This is a study of a 78-residue, three-helix minibinder aimed at a cullin protein neddylation domain-containing protein from Metazoa. All structures and all verdicts on binding here are computed; nothing was measured.

The target's sequence: MRKVFKVEEDRRHEVEAAIVRIMKARKMLSHSELIVESTNQLKARFNPDPMLIKRRIENLIERDYLKRDDQDQKLYHYIT

The starting design's sequence: SDEEEEFLEFFRDFVEDAVEVLKKMKDKEQREKKSESWRQVLKVLLKQAKEEGFSEEARKEAREFYSEFVREVKKLDQ

This is the structural model for those sequences.
């Protein structure tokens, strides 16, 4: 429990960087697409928890780096 | 539990979106390659539910979502 929380926190920045890098290049991706591409970029360094990726996406939306599409909540846009 | 509900909602949303994306793809070879990538993420999620000690009910529901993904991919190959 404590170790899992600590490891998850250490990985937050690496996951966020991957998400931002992907979204800057793609501009628009769906929920599952972003998670898979993030996983593929990170797996050479560690085996990412898809739930951690999801939580980081939600955090980036809160911080206005990303937004959900007005018509499809599973579609993400990069905010320039 | 709240963690199990969050996990199952995530699993369901992932499967639904993955199927929708695959349905729009016309190239069979690209669709097969992409579906394998999604399947691998789903397998990670199933392993995590077991390692986190989720209830048998939650783990069974997750396996049912996984089975749904596999079935939908097979339909696209027909």
């Amino acid at each position: 429990m404590r170790k899992v929380f600590k490891v998850e926190e250490d990985r937050r920045h690496e996951v966020e960087a991957a998400i931002v890098r992907i979204m800057k290049a793609r501009k628009m991706l769906s929920h599952s697409e972003l998670i898979v591409e993030s996983t593929n970029q990170l797996k050479a360094r560690f085996n990412p928890d898809p739930m951690l990726i999801k939580r980081r996406i939600e955090n980036l939306i809160e911080r206005d780096y990303l937004k959900r599409d007005d018509q499809d909540q599973k579609l993400y846009h990069y905010i320039t | 539990s709240d963690e199990e509900e969050e996990f199952l909602e995530f699993f369901r949303d992932f499967v639904e979106d993955a199927v929708e994306v695959l349905k729009k793809m016309k190239d069979k070879e690209q669709r097969e390659k992409k579906s394998e990538s999604w399947r691998q993420v789903l397998k990670v999620l199933l392993k995590q539910a077991k390692e986190e000690g989720f209830s048998e009910e939650a783990r069974k529901e997750a396996r049912e979502f996984y089975s749904e993904f596999v079935r939908e991919v097979k339909k696209l190959d027909q």

The starting design lays helices 1 and 2 against the target. From helix 1, F10 and F14 press into a patch that includes the target's I35, V36, P50 and M51. Nearby, D17 hydrogen-bonds to the target's S30 and S32, and to the backbone of its H31 and S32. E6 pairs with the target's K54 and R55, and E16 with its K74. From helix 2, K34 pairs with the target's E33, W38 lies over S32 and V36, V41, V44 and L45 meet P50, and Q48 hydrogen-bonds to D49. Helix 3 makes no listed contact.

Each mutant below is compared with the running best, which is at first the starting design. A mutant replaces it only if predicted to bind more tightly.

Q: Compare the K34→M, V41→I mutant (both changes on helix 2) with the running best: which is predicted to bind the target more tightly?

A: Neither; they look equivalent in the prediction, so the running best stays. K34 gives up its salt bridge with the target's E33, and M34 rests on V36 instead. I41 keeps V41's contact with P50, loses T39 and adds I35 and V36. A plausible reading is that the new nonpolar contacts make up for the lost charge pair.

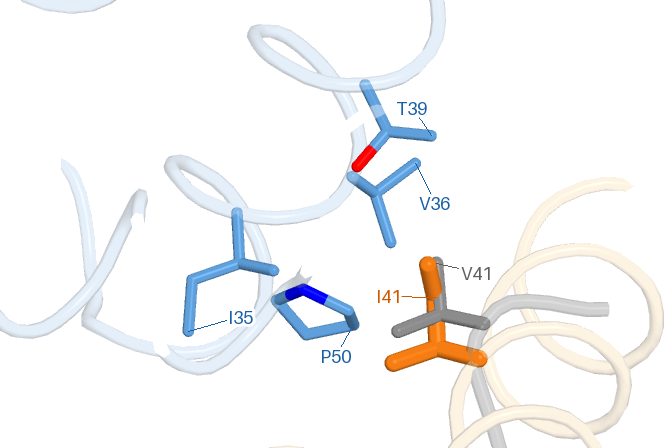
V41→I in close-up, with the old side chain gray, the new one orange and the target's I35, V36, T39 and P50 blue. In every panel, a dashed line is a polar contact in that particular model; the description keeps to bonds found in a majority of the models.

Q: Does the F14→N, Q48→W mutant, changed on helices 1 and 2, gain or lose affinity for the target?

A: It is predicted to lose affinity, by a large margin, and is dropped. In the running best, F14 packs against the target's S32, I35 and V36, while Q48 hydrogen-bonds to D49. The mutant yields no reliable modelled pose, so its new contacts can't be read. Putting polar asparagine where an aromatic ring meets nonpolar residues may be part of the trouble, but the two changes aren't separated.

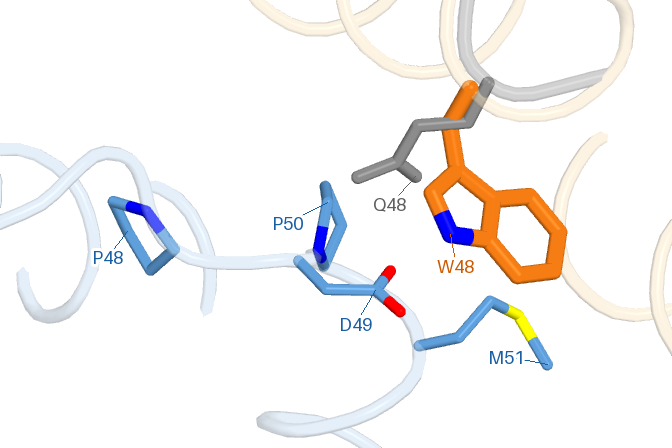
Q48→W, with the mutant laid onto the earlier design's pose, near the target's P48, D49, P50 and M51.

Q: Is the pair R31→A (helix 2) and E68→K (helix 3) expected to be affinity-enhancing or affinity-reducing?

A: Expected to be enhancing, and the mutant becomes the running best. Yet neither position touches the target steadily, before or after. The contacts don't explain the gain, and nothing shows which change matters.

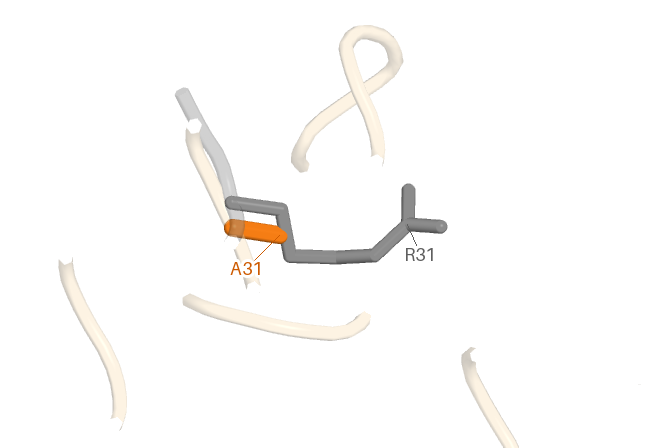
R31→A in close-up; no target residue is close enough to be drawn.

Q: Sorry to bother you, but are A18→M and E20→M, both on helix 1, favourable changes for binding the target?

A: No, they are predicted to be strongly unfavourable, and the running best stays. M18 only grazes the target's S32, as A18 does. E20 sits near the target's D72, a like charge; M20 removes that clash but merely brushes D72. Elsewhere, E6 loses K54, F10 loses H31 and K34 loses E33, while F7 gains M51 and D13 pairs with K74. These shifts don't fully account for so large a drop.

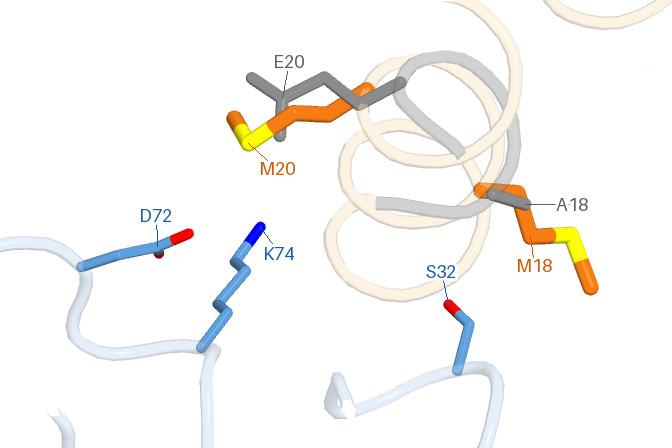
A18→M and E20→M in close-up, with the target's S32, D72 and K74.

Q: What happens to binding in the D13→S, E16→Y mutant, changed at two acidic positions on helix 1?

A: It likely stays put, so the running best is kept. D13 makes only slight contact with the target's H31 and K74, and S13 does the same. E16 is just within reach of K74, and Y16 has no steady contact. With so little touching at the outset, there is probably little to lose.

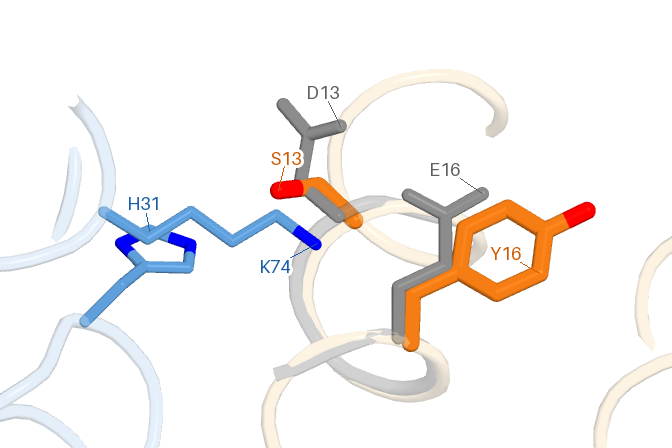
D13→S and E16→Y in close-up, with the target's H31 and K74.

Q: I'd be much obliged if you could tell me whether E6→S (helix 1) with E52→K (helix 2) improves this binder's affinity for the target.

A: No, predicted affinity is steady, and the running best stays. E6 packs against the target's M51 and pairs with K54; the shorter, uncharged S6 only skims M51. Position 52 has no steady contact either way. F10 also loses H31, and E20 no longer crowds D72. The E6 salt bridge seems to be worth little here, unless something else offsets its loss.

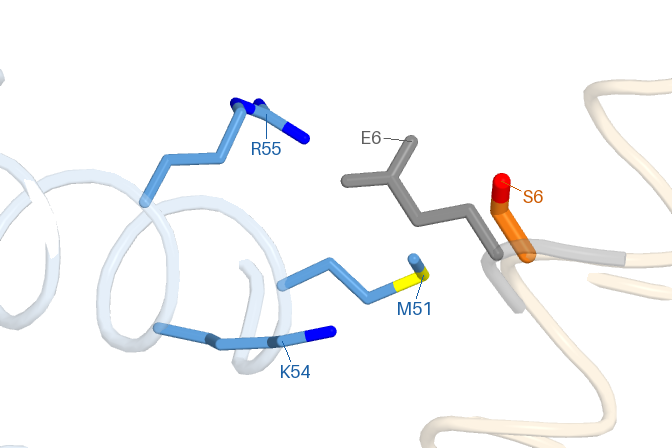
E6→S in close-up, with the target's M51, K54 and R55.

Q: Compare the W38→M, V41→I mutant, changed twice on helix 2, with the running best: which is predicted to bind more tightly?

A: The mutant, and it becomes the running best. W38 hydrogen-bonds to the target's S32 and packs against S32 and V36; M38 scarcely meets either. I41 keeps P50 and adds I35 and V36. D17 gains packing on H31, F14 loses V36, and E20 moves clear of D72. Isoleucine's extra bulk on a nonpolar patch may help, but V41→I brought no gain alongside K34→M, so the credit can't be assigned.

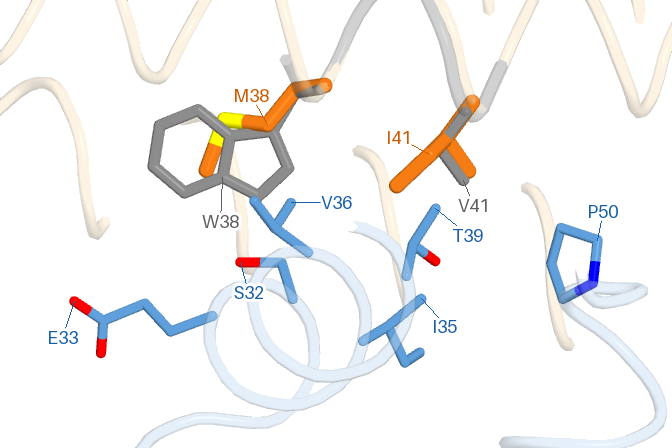
W38→M and V41→I in close-up, with the target's S32, E33, I35, V36, T39 and P50.

Q: Tell me whether the D17→N (helix 1), Q48→I (helix 2) mutant gains or loses affinity for the target.

A: It is predicted to lose a great deal of affinity, and is dropped. N17 keeps the hydrogen bonds to the target's S30 and S32 and to the backbone of S32, but loses the one to the backbone of H31 and its packing on H31 and K74. I48 loses the hydrogen bond to D49 and only grazes D49 and P50. E16 also loses K74, and V44 loses P50. Isoleucine's side chain can't hydrogen-bond, which may contribute, though this pair alone can't settle it.

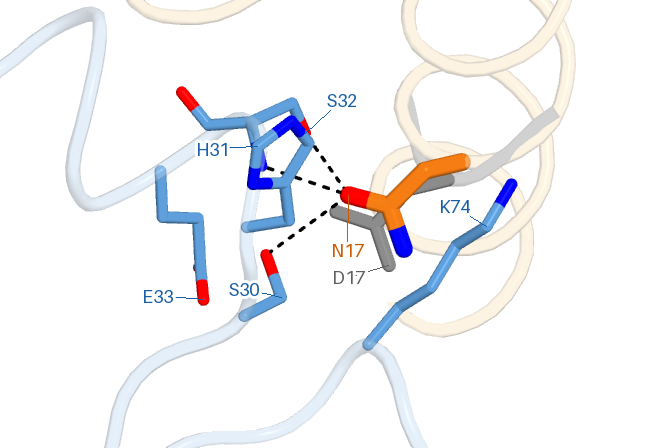
D17→N, in the mutant that also carries Q48→I, with the target's S30, H31, S32, E33 and K74.

Q: Is D17→N, now joined by L76→I on helix 3, expected to be affinity-enhancing or affinity-reducing?

A: Expected to be neither, so the running best stays. This time N17 keeps every hydrogen bond D17 makes, and loses only its packing on the target's H31. Position 76 makes no steady contact before or after. D13 gains a salt bridge with K74, S37 gains V36, and E20 again sits near D72. Asparagine is close to aspartate in size and is still polar, which probably lets it stand in.

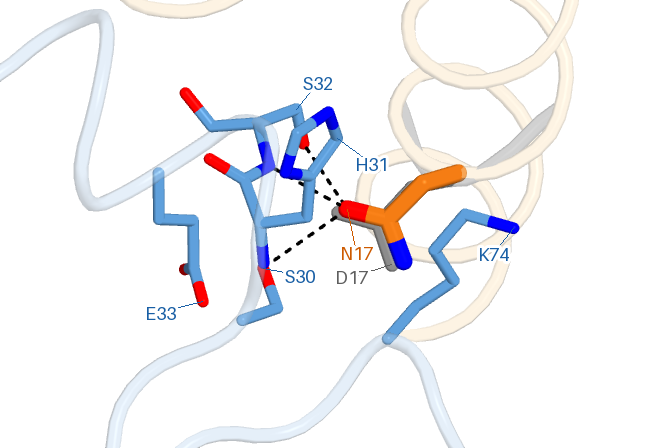
D17→N, in the mutant that also carries L76→I, with the target's S30, H31, S32, E33 and K74.

Q: Might I ask whether F10→Y (helix 1) and K34→H (helix 2) make a favourable pair for binding the target?

A: No, the pair is predicted to be unfavourable, and the running best stays. Y10 gains a hydrogen bond to the target's H31 and still packs on H31, M51 and K54, but loses I35 and P50. H34 swaps the salt bridge with E33 for contact with V36, which S37 now meets too. E6 loses M51, K54 and R55. Tyrosine's polar hydroxyl may suit this nonpolar patch less well, though the two changes come together.

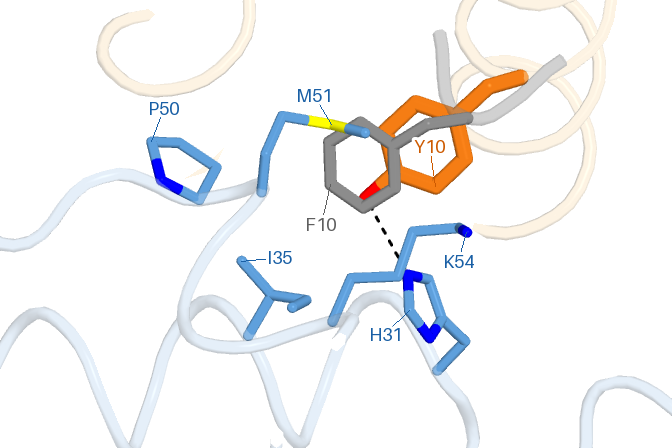
F10→Y, in the mutant that also carries K34→H, with the target's H31, I35, P50, M51 and K54.

Q: What happens to binding in the F10→L, D17→E mutant, changed twice on helix 1?

A: It likely goes down, and far, so the running best stays. L10 keeps the target's P50, M51 and K54 but loses H31 and I35. E17 loses all of D17's hydrogen bonds; it packs on S30 and K74 and sits near D72, a like charge. D13 does gain a salt bridge with K74. Glutamate keeps the charge but is longer, and that may spoil the fit; the share due to F10→L is unknown.

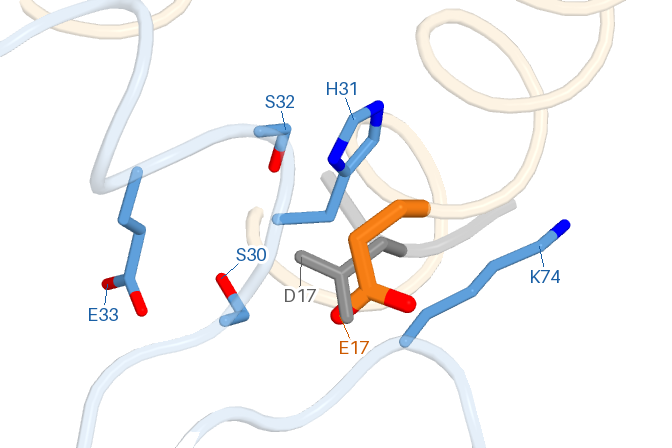
D17→E in close-up, with the target's S30, H31, S32, E33 and K74.

Q: Would you kindly tell me whether K34→H with L45→W, both on helix 2, improves the affinity of this binder for the target?

A: No, predicted affinity is steady, and the running best stays. H34 again trades the target's E33 for V36. W45 keeps P50 and adds I35. F7 gains P50, F10 gains I53 and F14 gains V36, while E6 loses M51 and K54, and I41 loses I35. Gains and losses may simply offset one another.

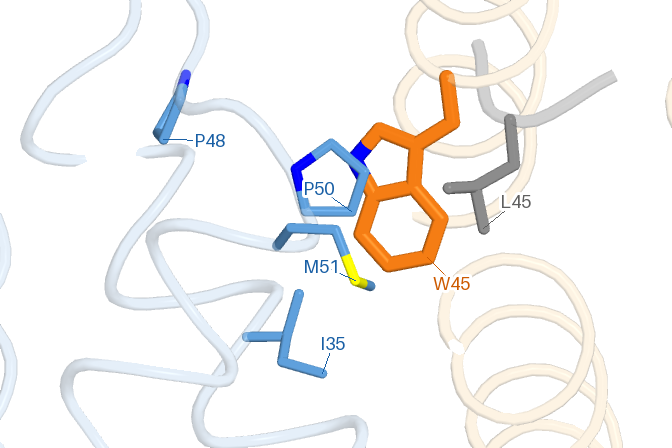
L45→W in close-up, with the target's I35, P48, P50 and M51.

Q: Compare the D17→N, K34→M mutant, changed on helices 1 and 2, with the running best: which is predicted to bind more tightly?

A: Neither; they look equivalent, and the running best stays. N17 keeps all of D17's hydrogen bonds and loses only packing on the target's H31. M34 leaves E33 for V36, where S37 joins it, and D13 pairs with K74. Both replacements probably work because each still finds a suitable partner.

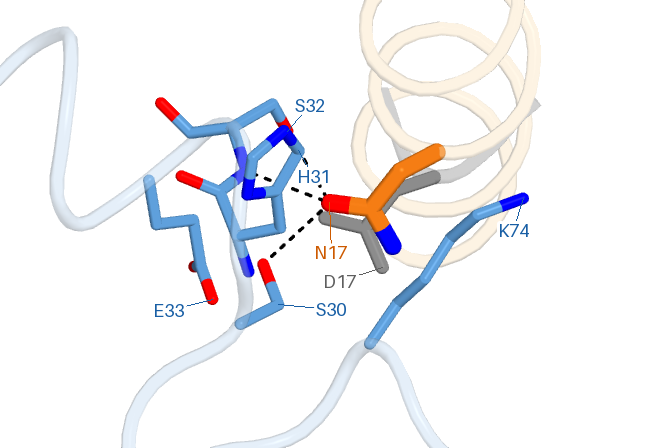
D17→N, in the mutant that also carries K34→M, with the target's S30, H31, S32, E33 and K74.

Q: Does the neighbouring pair E16→D and D17→V, on helix 1, gain or lose affinity for the target?

A: It is predicted to lose affinity, so the running best stays. D16 no longer reaches the target, ending the salt bridge with K74. V17 still packs on S32 and K74 but makes no hydrogen bonds. D13 picks up K74, and F14's backbone hydrogen-bonds to S32. Valine's side chain can't hydrogen-bond, a likely part of the loss, though E16→D may share in it.

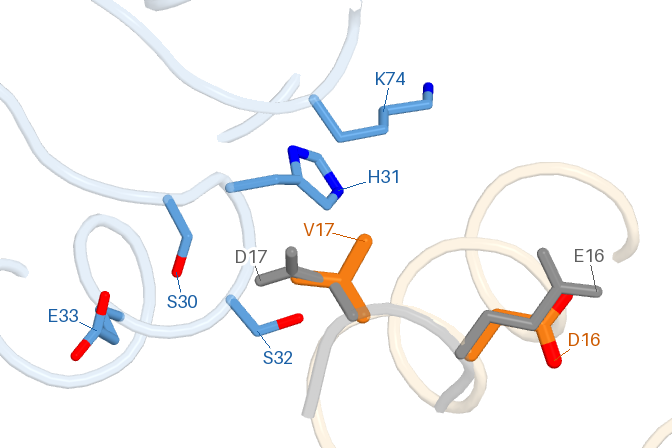
E16→D and D17→V in close-up, with the target's S30, H31, S32, E33 and K74.

Q: Is the pair V21→Y (helix 1) and Q48→R (helix 2) expected to be affinity-enhancing or affinity-reducing?

A: Expected to be reducing, and the running best stays. Y21 packs on the target's E33, just as V21 does. R48 loses the hydrogen bond to D49 and packs on F5 and D49 instead. D17 also loses its packing on H31 and its hydrogen bond to that residue's backbone. The lost hydrogen bonds may explain the drop, but not which change causes it.

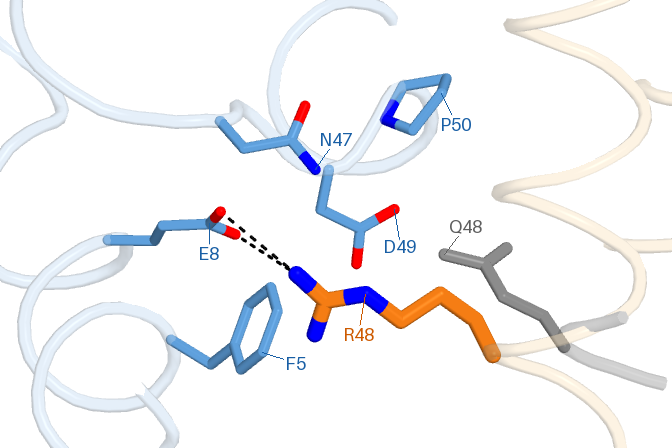
Q48→R in close-up, with the target's F5, E8, N47, D49 and P50.

Q: One last favour: could you say whether F10→Y with V21→N, both on helix 1, is favourable for binding the target?

A: No, it is predicted to be strongly unfavourable, and the running best stands. Y10 again gains a hydrogen bond to the target's H31 and loses I35 and P50. N21 keeps E33 and adds hydrogen bonds to S30 and S32. S37 gains V36, but E6 loses R55, D13 loses K74 and D17 loses its packing on H31. The added hydrogen bonds evidently don't make up for the rest in the model.

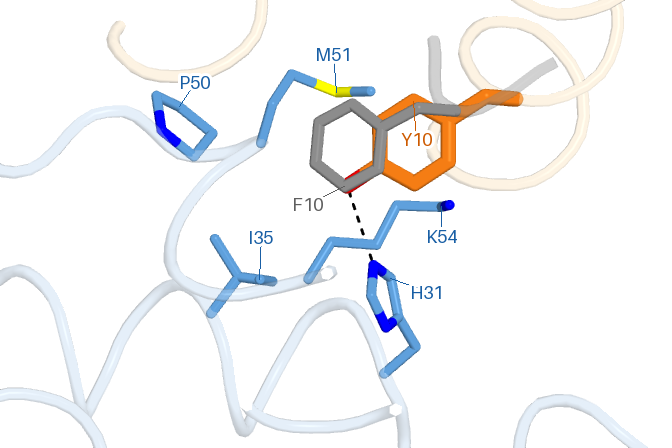
F10→Y, in the mutant that also carries V21→N, with the target's H31, I35, P50, M51 and K54.

Q: Which design finishes as the overall best?

A: The one carrying R31→A, E68→K, W38→M and V41→I. It is predicted to bind far better than the starting design, with a confidently modelled interface.

The final design's sequence: SDEEEEFLEFFRDFVEDAVEVLKKMKDKEQAEKKSESMRQILKVLLKQAKEEGFSEEARKEAREFYSKFVREVKKLDQ

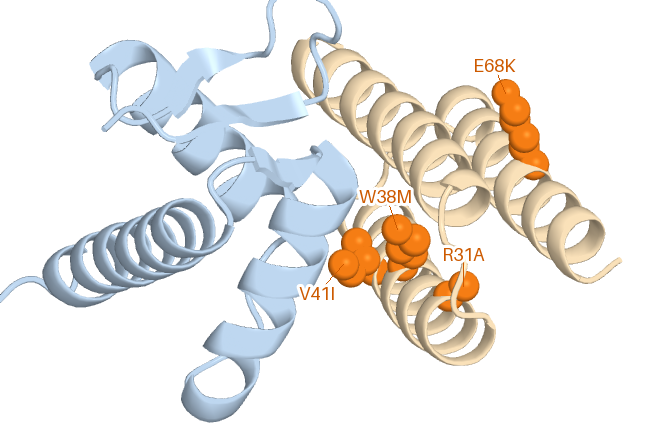
The whole final complex, with the target pale blue, the binder pale orange and the side chains that differ from the start shown as orange spheres.

Q: What does this target want from a binder?

A: The predictions favor a nonpolar core flanked by well-placed polar groups. At position 10, keep phenylalanine against the target's H31, I35, P50, M51 and K54: both mutants with tyrosine and the one with leucine fall, always with a partner change. The case against tyrosine is firmer, since K34→H, its partner in one of them, is neutral beside L45→W. F14 probably belongs to the same core, though its only test is a shared one.

At position 17, use a short side chain that can hydrogen-bond to S30, S32 and the backbone beside them. Aspartate serves, and asparagine matches it in two of three pairings; avoid glutamate and valine, though both were tested with partners. At position 48, glutamine's hydrogen bond to D49 looks worth keeping: tryptophan, isoleucine and arginine all appear in losing pairs. Keep valine at 21 too, with similar doubt.

Position 41 suits isoleucine, and 45 accepts leucine or tryptophan against P50. Position 34 is forgiving: lysine can pair with E33, while methionine or histidine can meet V36. The charges at 6, 13 and 16 look less critical, as serine at 6 or 13 and tyrosine at 16 sit in neutral pairs. Avoid putting methionine at 18 and 20 together. Finally, look beyond the interface: R31→A with E68→K is predicted to help without touching the target, for reasons the contacts don't show.